The antibody Fv covered a patch of strands and loops on a bacterial mRNA interferase, where tryptophan and leucine side chains lay among positively charged ones. All structures and binding outcomes described here were computed, and none has been tested by experiment.

Target sequence: MNRGDVYWVNLDPTTGSEINKLRPCVLVGATPINQARRTVVVVPLSTSATARPPITISVSCLGKQVTAVCDQIRTVDKSRLKNVAGSLSDKDLNALDDGLRQILCL

Starting Fv: VH: EVQLLESGGGLVQPGGSLRLSCAVSGITFSISYFNWVRQAPGKGLEWIGIINDDGSTDYATWAKGRFTISRDNSKNTVYLQMNSLRAEDTAVYYCARIDFSGPIPIPLDLWGQGTLVTVSS VL: DIQMTQSPSSVSASVGDRVTITCQSSPSISDEDLSWYQQKPGKAPKLLIYEARTLQSGVPSRFSGSGSGTDFTLTISSLQPEDFATYYCGGEDDNTYIYTFGGGTKVEIK

Computed backbone of the complex, before any changes:
Amino acid sequence: MNRGDVYWVNLDPTTGSEINKLRPCVLVGATPINQARRTVVVVPLSTSATARPPITISVSCLGKQVTAVCDQIRTVDKSRLKNVAGSLSDKDLNALDDGLRQILCL
Amino acid sequence: EVQLLESGGGLVQPGGSLRLSCAVSGITFSISYFNWVRQAPGKGLEWIGIINDDGSTDYATWAKGRFTISRDNSKNTVYLQMNSLRAEDTAVYYCARIDFSGPIPIPLDLWGQGTLVTVSS
Amino acid sequence: DIQMTQSPSSVSASVGDRVTITCQSSPSISDEDLSWYQQKPGKAPKLLIYEARTLQSGVPSRFSGSGSGTDFTLTISSLQPEDFATYYCGGEDDNTYIYTFGGGTKVEIK
């Protein structure tokens, strides 16, 4: 489970405007922490969201342009992770990092 | 090769019950989502419901209460239990999957051949 | 449950014609939730287009999808003899997996 890997994640149950259902999510936690902990930190990807940095970031996964929804970053138990769905390039992961840094005031 | 194969159709009297099966091969059954869809003779497609990998279900409003979807991961099989059957339930019943192999879900990309249910006296 | 209103119910056209089929959702749906299916007599449906405009693998480029929100369109740019079939739109609810098909459009070759 490497930082930048994309997994299918069951995000249900949710409430309101929270992204729900089985969705591709990128692992954004450090790789050693992902390997050592029972939970991982993810950012969901969406095809319906318009990219508006820093909140939503356009990224590419398996040749498809999708939008990382940074303000919906969350922790999930590893049991919610299903199949690997690809990984982000270093460029896209850096853009995602910049977006996360801004919305989290780091 | 991925296959979905429905079975269990046949003739049943009004008020009766019937259980359909969908046998699944060539895909990872335990993580796959499966749908039931029906089509009355000469009519359009009608979605019945879905079962996800953990057994949670959603149904069309008209199907709720009479139809129940279940799965048996040890047999790679999805079931449709139909109760209180009526003449208007006469249809070909299909199972179909959602494909999660890529970065987005691909809805109903693979269908079985269907099984005919006839509700008649 | 969402409602999908499809039109026309049938169309008769010649080989080489452009055919347009429309689908209206109530309420509006995300593009990622709209798909198009082809069904030939005696066969199961076949996915043509998902996410409103993405062609499924193996589908000829003469098929295209367009639209968003409440109004979606399937276009066959140059009708071929093998395109004789019934076409359905399908939509998934944004918050659940509840799905709805349109009423279908029968395409007949003159």
């Amino acid at each position: 489970m490497n930082r930048g890997d994309v997994y299918w994640v069951n995000l249900d149950p949710t409430t309101g405007s929270e992204i729900n259902k089985l969705r591709p999510c990128v692992l954004v936690g450090a790789t050693p922490i992902n390997q050592a902990r029972r939970t991982v930190v993810v950012v969901p990807l969406s095809t319906s969201a318009t990219a508006r940095p820093p909140i939503t970031i356009s990224v590419s996964c398996l040749g498809k342009q999708v939008t990382a929804v940074c303000d919906q970053i969350r922790t999930v138990d590893k049991s919610r992770l299903k199949n690997v769905a690809g990984s982000l390039s270093d460029k896209d992961l850096n853009a995602l990092d910049d977006g996360l840094r801004q919305i989290l005031c780091l | 090769e991925v296959q979905l194969l429905e079975s269990g159709g046949g003739l049943v009297q009004p008020g009766g019950s019937l259980r359909l099966s969908c046998a699944v091969s060539g895909i990872t059954f335990s993580i796959s989502y499966f749908n039931w869809v029906r089509q009355a003779p000469g009519k359009g497609l009608e979605w019945i419901g879905i079962i996800n990998d953990d057994g949670s279900t959603d149904y069309a409003t008209w199907a709720k209460g009479r139809f129940t979807i279940s799965r048996d991961n040890s047999k790679n099989t999805v079931y449709l239990q139909m109760n209180s059957l009526r003449a208007e339930d006469t249809a070909v019943y299909y199972c179909a999957r959602i494909d999660f192999s890529g970065p987005i879900p691909i809805p109903l990309d693979l269908w079985g051949q269907g099984t005919l249910v006839t509700v008649s006296s | 449950d969402i409602q999908m209103t499809q039109s026309p119910s049938s169309v008769s056209a010649s080989v080489g014609d452009r055919v347009t089929i429309t689908c209206q959702s109530s309420p509006s749906i995300s593009d990622e939730d709209l798909s198009w299916y082809q069904q030939k007599p005696g066969k199961a449906p076949k996915l043509l287009i998902y996410e409103a405009r993405t062609l499924q693998s193996g589908v000829p480029s003469r098929f295209s999808g367009s639209g968003s929100g409440t109004d979606f369109t399937l276009t066959i740019s140059s009708l071929q003899p093998e395109d004789f079939a019934t076409y359905y739109c399908g939509g998934e609810d944004d918050n659940t997996y509840i799905y709805t098909f349109g009423g279908g459009t029968k395409v007949e070759i003159k």

Numbering is sequential along each chain, and antibody residues are marked heavy or light. At the start, heavy F100, G102 and P105 of CDR-H3 gathered around target W8, while the CDR-L3 backbone hydrogen-bonded to target N20 and K21. Light E32, E51 and E92 and heavy D53 formed salt bridges with target R23, K64, K21 and K82, respectively.

## Mutant 1: heavy I104->V

Heavy I104->V in CDR-H3 gave a likely better binder than the starting Fv. Isoleucine had rested against target T47 and K64. Valine kept only K64, which heavy P103 now also reached, so the smaller side chain may have let the loop settle differently. This mutant became the current lead.

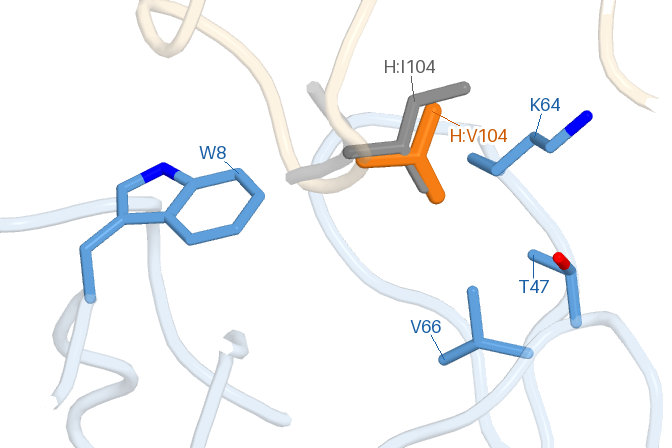
Heavy I104->V, with the old side chain gray, the new one orange, and target W8, T47, K64 and V66 blue. The close-ups each come from a single predicted structure, whose polar contacts are dashed; the discussion ignores those that don't recur across predictions.

## Mutant 2: light N95->F

Under light N95->F in CDR-L3, the interface was predicted to weaken. In the current lead, asparagine only grazed target N20 and K21, and phenylalanine merely brushed these and G16. The ring probably found little to bury itself against on this polar loop, and it was not kept.

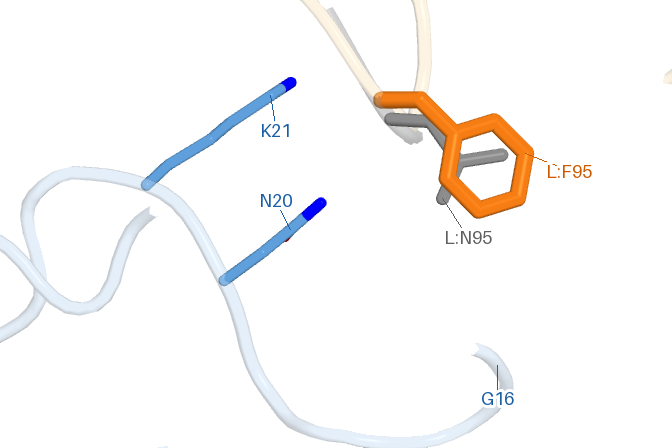
Light N95->F beside target G16, N20 and K21.

## Mutant 3: heavy Y33->L and V104->F

Introducing heavy Y33->L and V104->F sharply lowered predicted affinity. The CDR-H1 tyrosine had lain against target L22 and the valine against K64, but the mutant could not be placed reliably on the target. Its contacts therefore offered no explanation, and the pair was dropped.

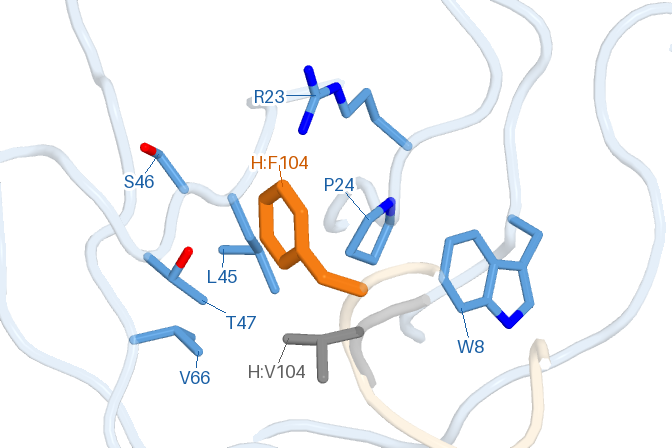
Heavy V104->F with target residues including W8, R23, P24 and T47.

## Mutant 4: light E32->P and D93->G

Light E32->P and D93->G were evaluated together, and modelled binding was looser than in the current lead. Proline in CDR-L1 gave up the salt bridge to target R23 and most contact with S48, while light E51 lost its hydrogen bond to target T47. Glycine preserved the backbone bond to target K21. The missing charge pair was a plausible cause, though neither substitution was tested alone.

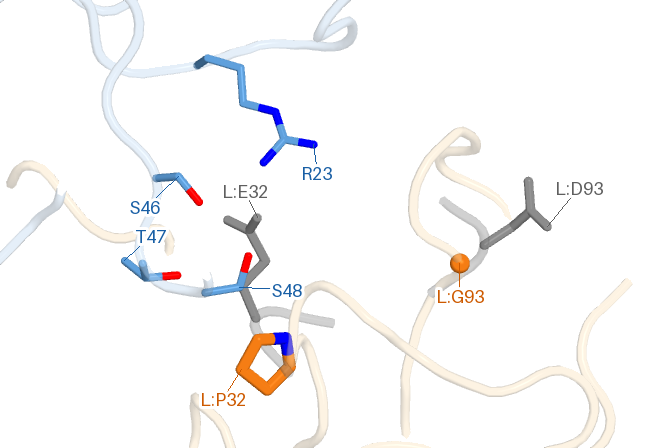
Light E32->P and D93->G with target R23, S46, T47 and S48.

## Mutant 5: heavy V104->H and light S30->T

Heavy V104->H with light S30->T made a likely poorer binder than the current lead. Histidine lost valine's contact with target K64 and only skimmed W8, although threonine in CDR-L1 sat closer against target S48. The salt bridge to target R23 passed from light E32 to light D94, and hydrogen bonds to target T47 and K21 disappeared. These losses may have outweighed the added packing.

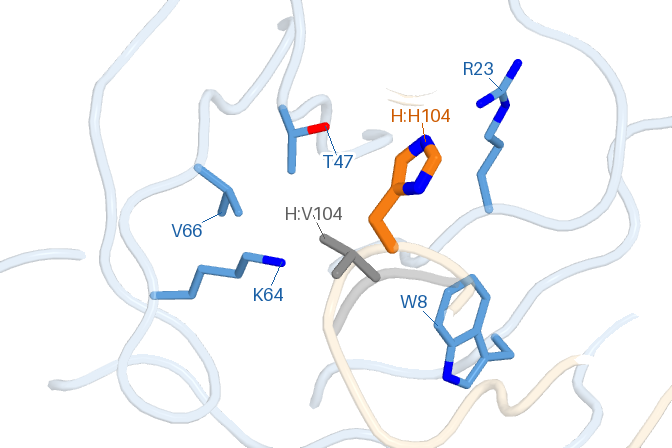
Heavy V104->H among target W8, R23, T47, K64 and V66.

## Mutant 6: heavy F100->L

With heavy F100->L in CDR-H3, the computed interface became weaker. Phenylalanine had spanned target W8 and L22. Leucine held on to W8 and added a backbone hydrogen bond to target N83, but lost L22, suggesting that the ring's reach mattered. The current lead stood.

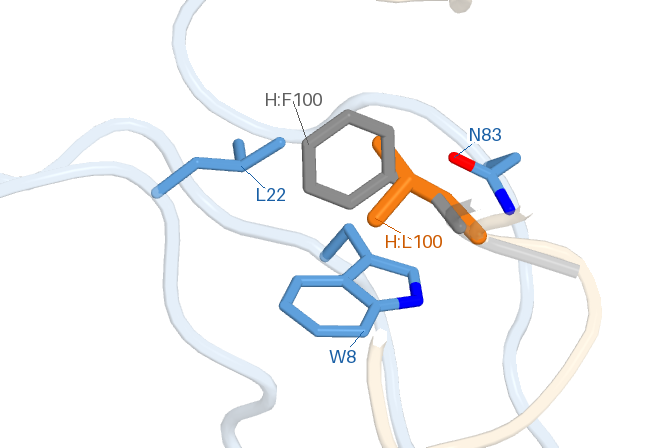
Heavy F100->L with target W8, L22 and N83.

## Mutant 7: light T96->W

Putting light T96->W into CDR-L3 greatly reduced expected affinity. Threonine had hydrogen-bonded through its backbone to target K21, whereas the mutant yielded no trustworthy bound structure. Tryptophan might have been too bulky for so close an approach, but that remained a guess, and threonine stayed.

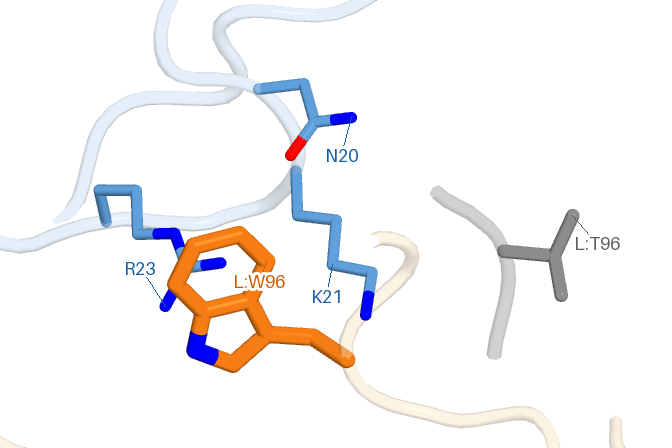
Light T96->W, laid onto the earlier design's pose, with target N20, K21 and R23.

## Mutant 8: light N95->R

When light N95->R was evaluated, the result was a predicted tighter binder than the current lead. Where asparagine had hardly met target N20 and K21, arginine hydrogen-bonded to target T14 and to the backbone of T14 and G16. The backbone bond of light D94 also shifted from target K21 to N20. Length combined with hydrogen-bond donors, which phenylalanine lacked, probably suited this loop. The substitution was carried forward.

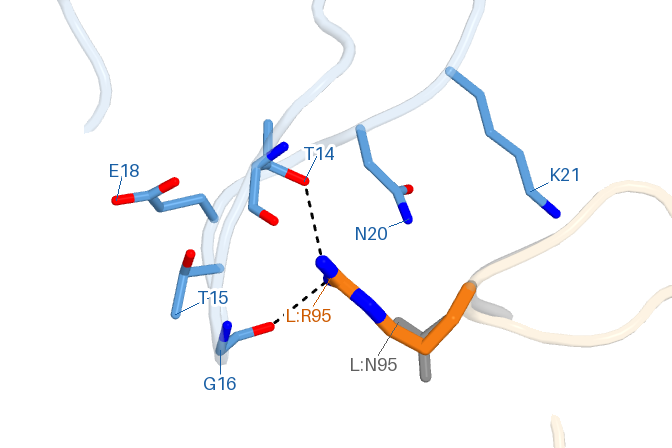
Light N95->R beside target T14, T15, G16, E18, N20 and K21.

## Mutant 9: heavy I31->L and light E51->Y

Heavy I31->L plus light E51->Y yielded a binder expected to be poorer than the current lead. Leucine in CDR-H1 maintained contact with target N83. Tyrosine in CDR-L2 still leaned on target T47, but lacked glutamate's hydrogen bond to it and the salt bridge to K64. A new hydrogen bond from light Y50 to target K64 apparently did not compensate, though the leucine may also have contributed.

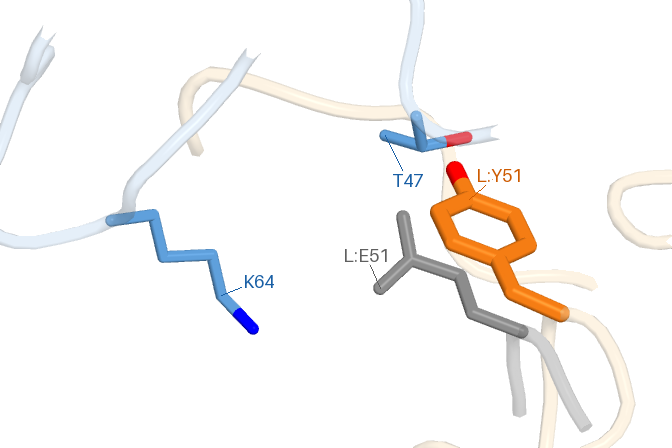
Light E51->Y with target T47 and K64.

## Mutant 10: heavy F100->L

Under heavy F100->L, now alongside light R95, the interface was predicted to become much weaker. Leucine again retained target W8 and let go of L22, while heavy D53 gained packing against target K82. The repeat supported keeping phenylalanine, although the contacts did not explain the larger penalty.

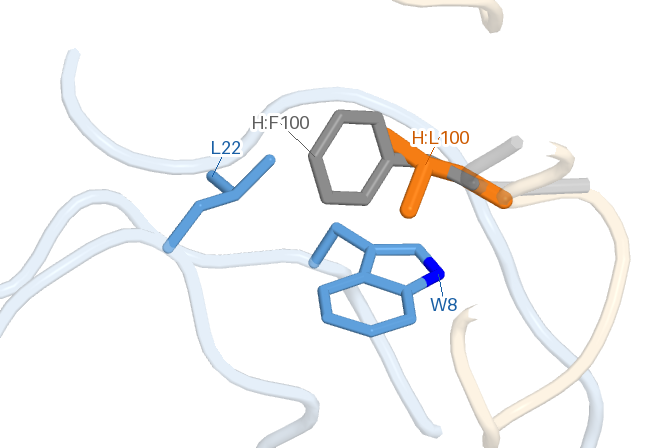
Heavy F100->L next to target W8 and L22.

## Mutant 11: heavy I31->T

Introducing heavy I31->T lowered computed affinity. Isoleucine had fitted against target N83, which the smaller, more polar threonine scarcely reached. Farther away, light E51 lost hold of target T47 and the CDR-L3 hydrogen bonds rearranged. A larger nonpolar side chain seemed preferable here, and isoleucine remained.

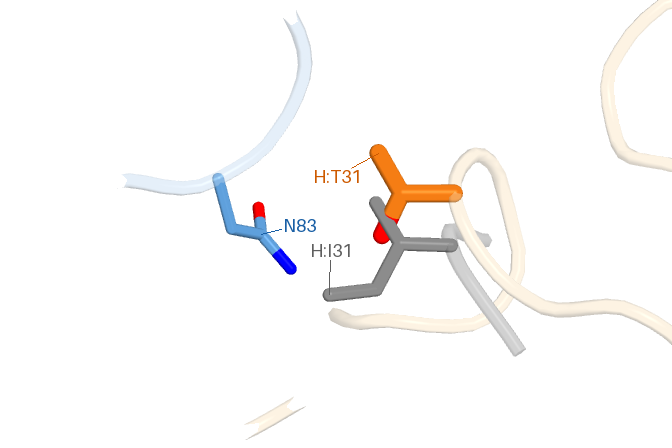
Heavy I31->T beside target N83.

## Mutant 12: heavy P103->I and I106->V

Heavy P103->I and I106->V were assessed together in CDR-H3, and predicted binding was far tighter than in the current lead. Proline had touched target C61, L62 and K64; isoleucine exchanged L62 for P24. Light R95 gained hydrogen bonds to target E18 and N20 while losing that to the T14 backbone.

Neither residue at heavy 106 made steady target contact. Isoleucine at heavy 103 may have filled a nonpolar patch better, but an indirect effect of the valine could not be excluded. Both substitutions joined the current lead.

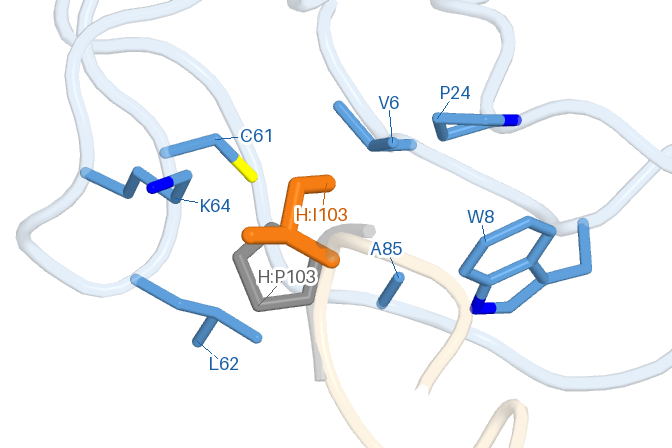
Heavy P103->I among target residues including P24, C61, L62 and K64.

## Mutant 13: heavy D54->R and F100->L

Heavy D54->R with F100->L produced a likely much poorer binder than the current lead. In CDR-H2, an aspartate that had brushed target N10 became a positive charge near target K82, presumably a repulsive pairing. Leucine kept the backbone bond to target W8 but no longer packed against W8 or L22, and heavy Y33 also left L22. New contacts with target E18 and I19 seemed insufficient to offset this.

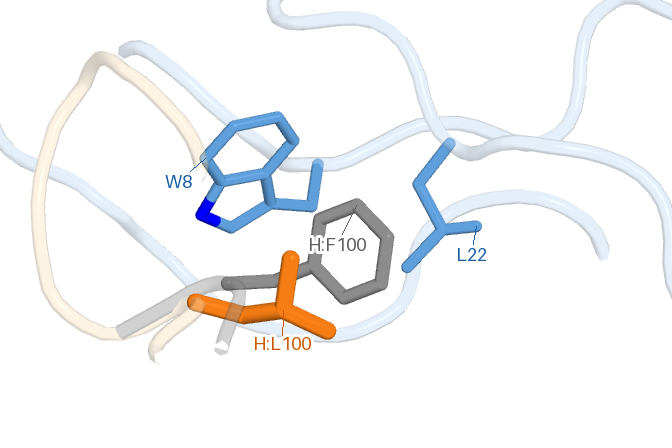
Heavy F100->L shown with target W8 and L22.

## Mutant 14: heavy N52->Y and F100->L

Under heavy N52->Y and F100->L, the modelled interface weakened greatly. The CDR-H2 asparagine had only glanced off target N10, while phenylalanine had covered W8 and L22. No dependable bound arrangement emerged, so the tyrosine's role was unknown, and neither substitution was retained.

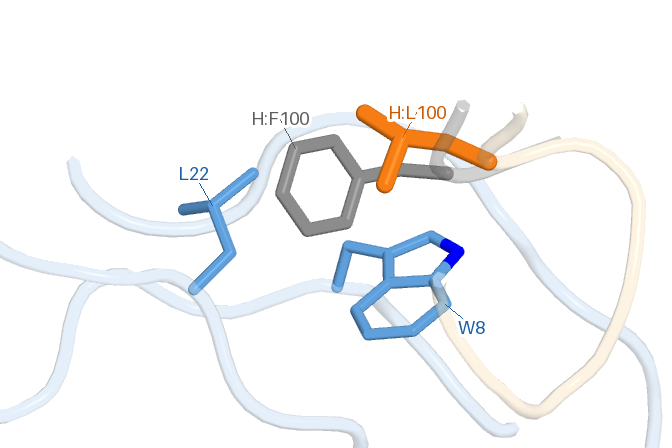
Target W8 and L22 drawn with heavy F100->L.

## Mutant 15: heavy G102->W

Bringing heavy G102->W into CDR-H3 cut predicted affinity steeply. The backbone bond to target W8 survived, and neighboring residues gained packing against target V66 and T47, but light E51 lost its hydrogen bond to T47. These changes hardly accounted for so large a drop; perhaps the loop needed glycine's small size or backbone freedom.

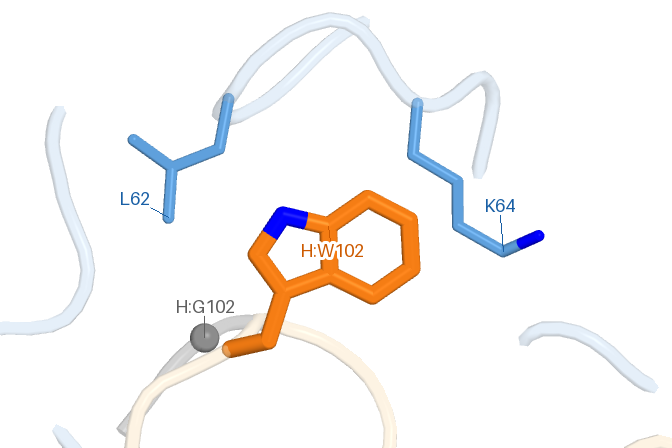
Heavy G102->W with target L62 and K64.

## What the predictions favored

The best design was mutant 12, predicted to bind far better than the start. It carried heavy P103->I, I104->V and I106->V, and light N95->R.

Final Fv: VH: EVQLLESGGGLVQPGGSLRLSCAVSGITFSISYFNWVRQAPGKGLEWIGIINDDGSTDYATWAKGRFTISRDNSKNTVYLQMNSLRAEDTAVYYCARIDFSGIVPVPLDLWGQGTLVTVSS VL: DIQMTQSPSSVSASVGDRVTITCQSSPSISDEDLSWYQQKPGKAPKLLIYEARTLQSGVPSRFSGSGSGTDFTLTISSLQPEDFATYYCGGEDDRTYIYTFGGGTKVEIK

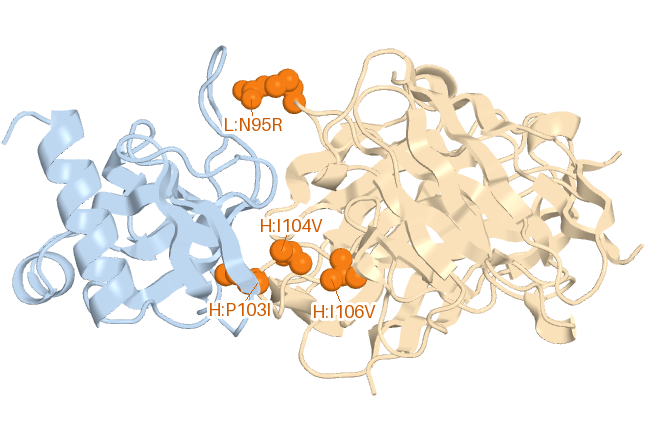
The final complex, with the target pale blue, the binder pale orange, and side chains that differ from the start as orange spheres.

The predictions favored a nonpolar core built on CDR-H3: an aromatic ring at heavy 100 across target W8 and L22, glycine at heavy 102, and a compact valine at heavy 104 against target K64. Isoleucine at heavy 103, tested only with valine at heavy 106, extended this core to target P24, while heavy I31 covered target N83.

Around the core, they favored acidic side chains at light 32 and 51 facing target R23 and K64, and a long hydrogen-bond donor at light 95 reaching the target loop from T14 to N20. They disfavored aromatic bulk at heavy 102 and light 95 or 96, and smaller side chains at heavy 31 or 100. Paired substitutions also argued, less firmly, against rings at heavy 104, removal of the light-chain acids, and positive charge near target K82.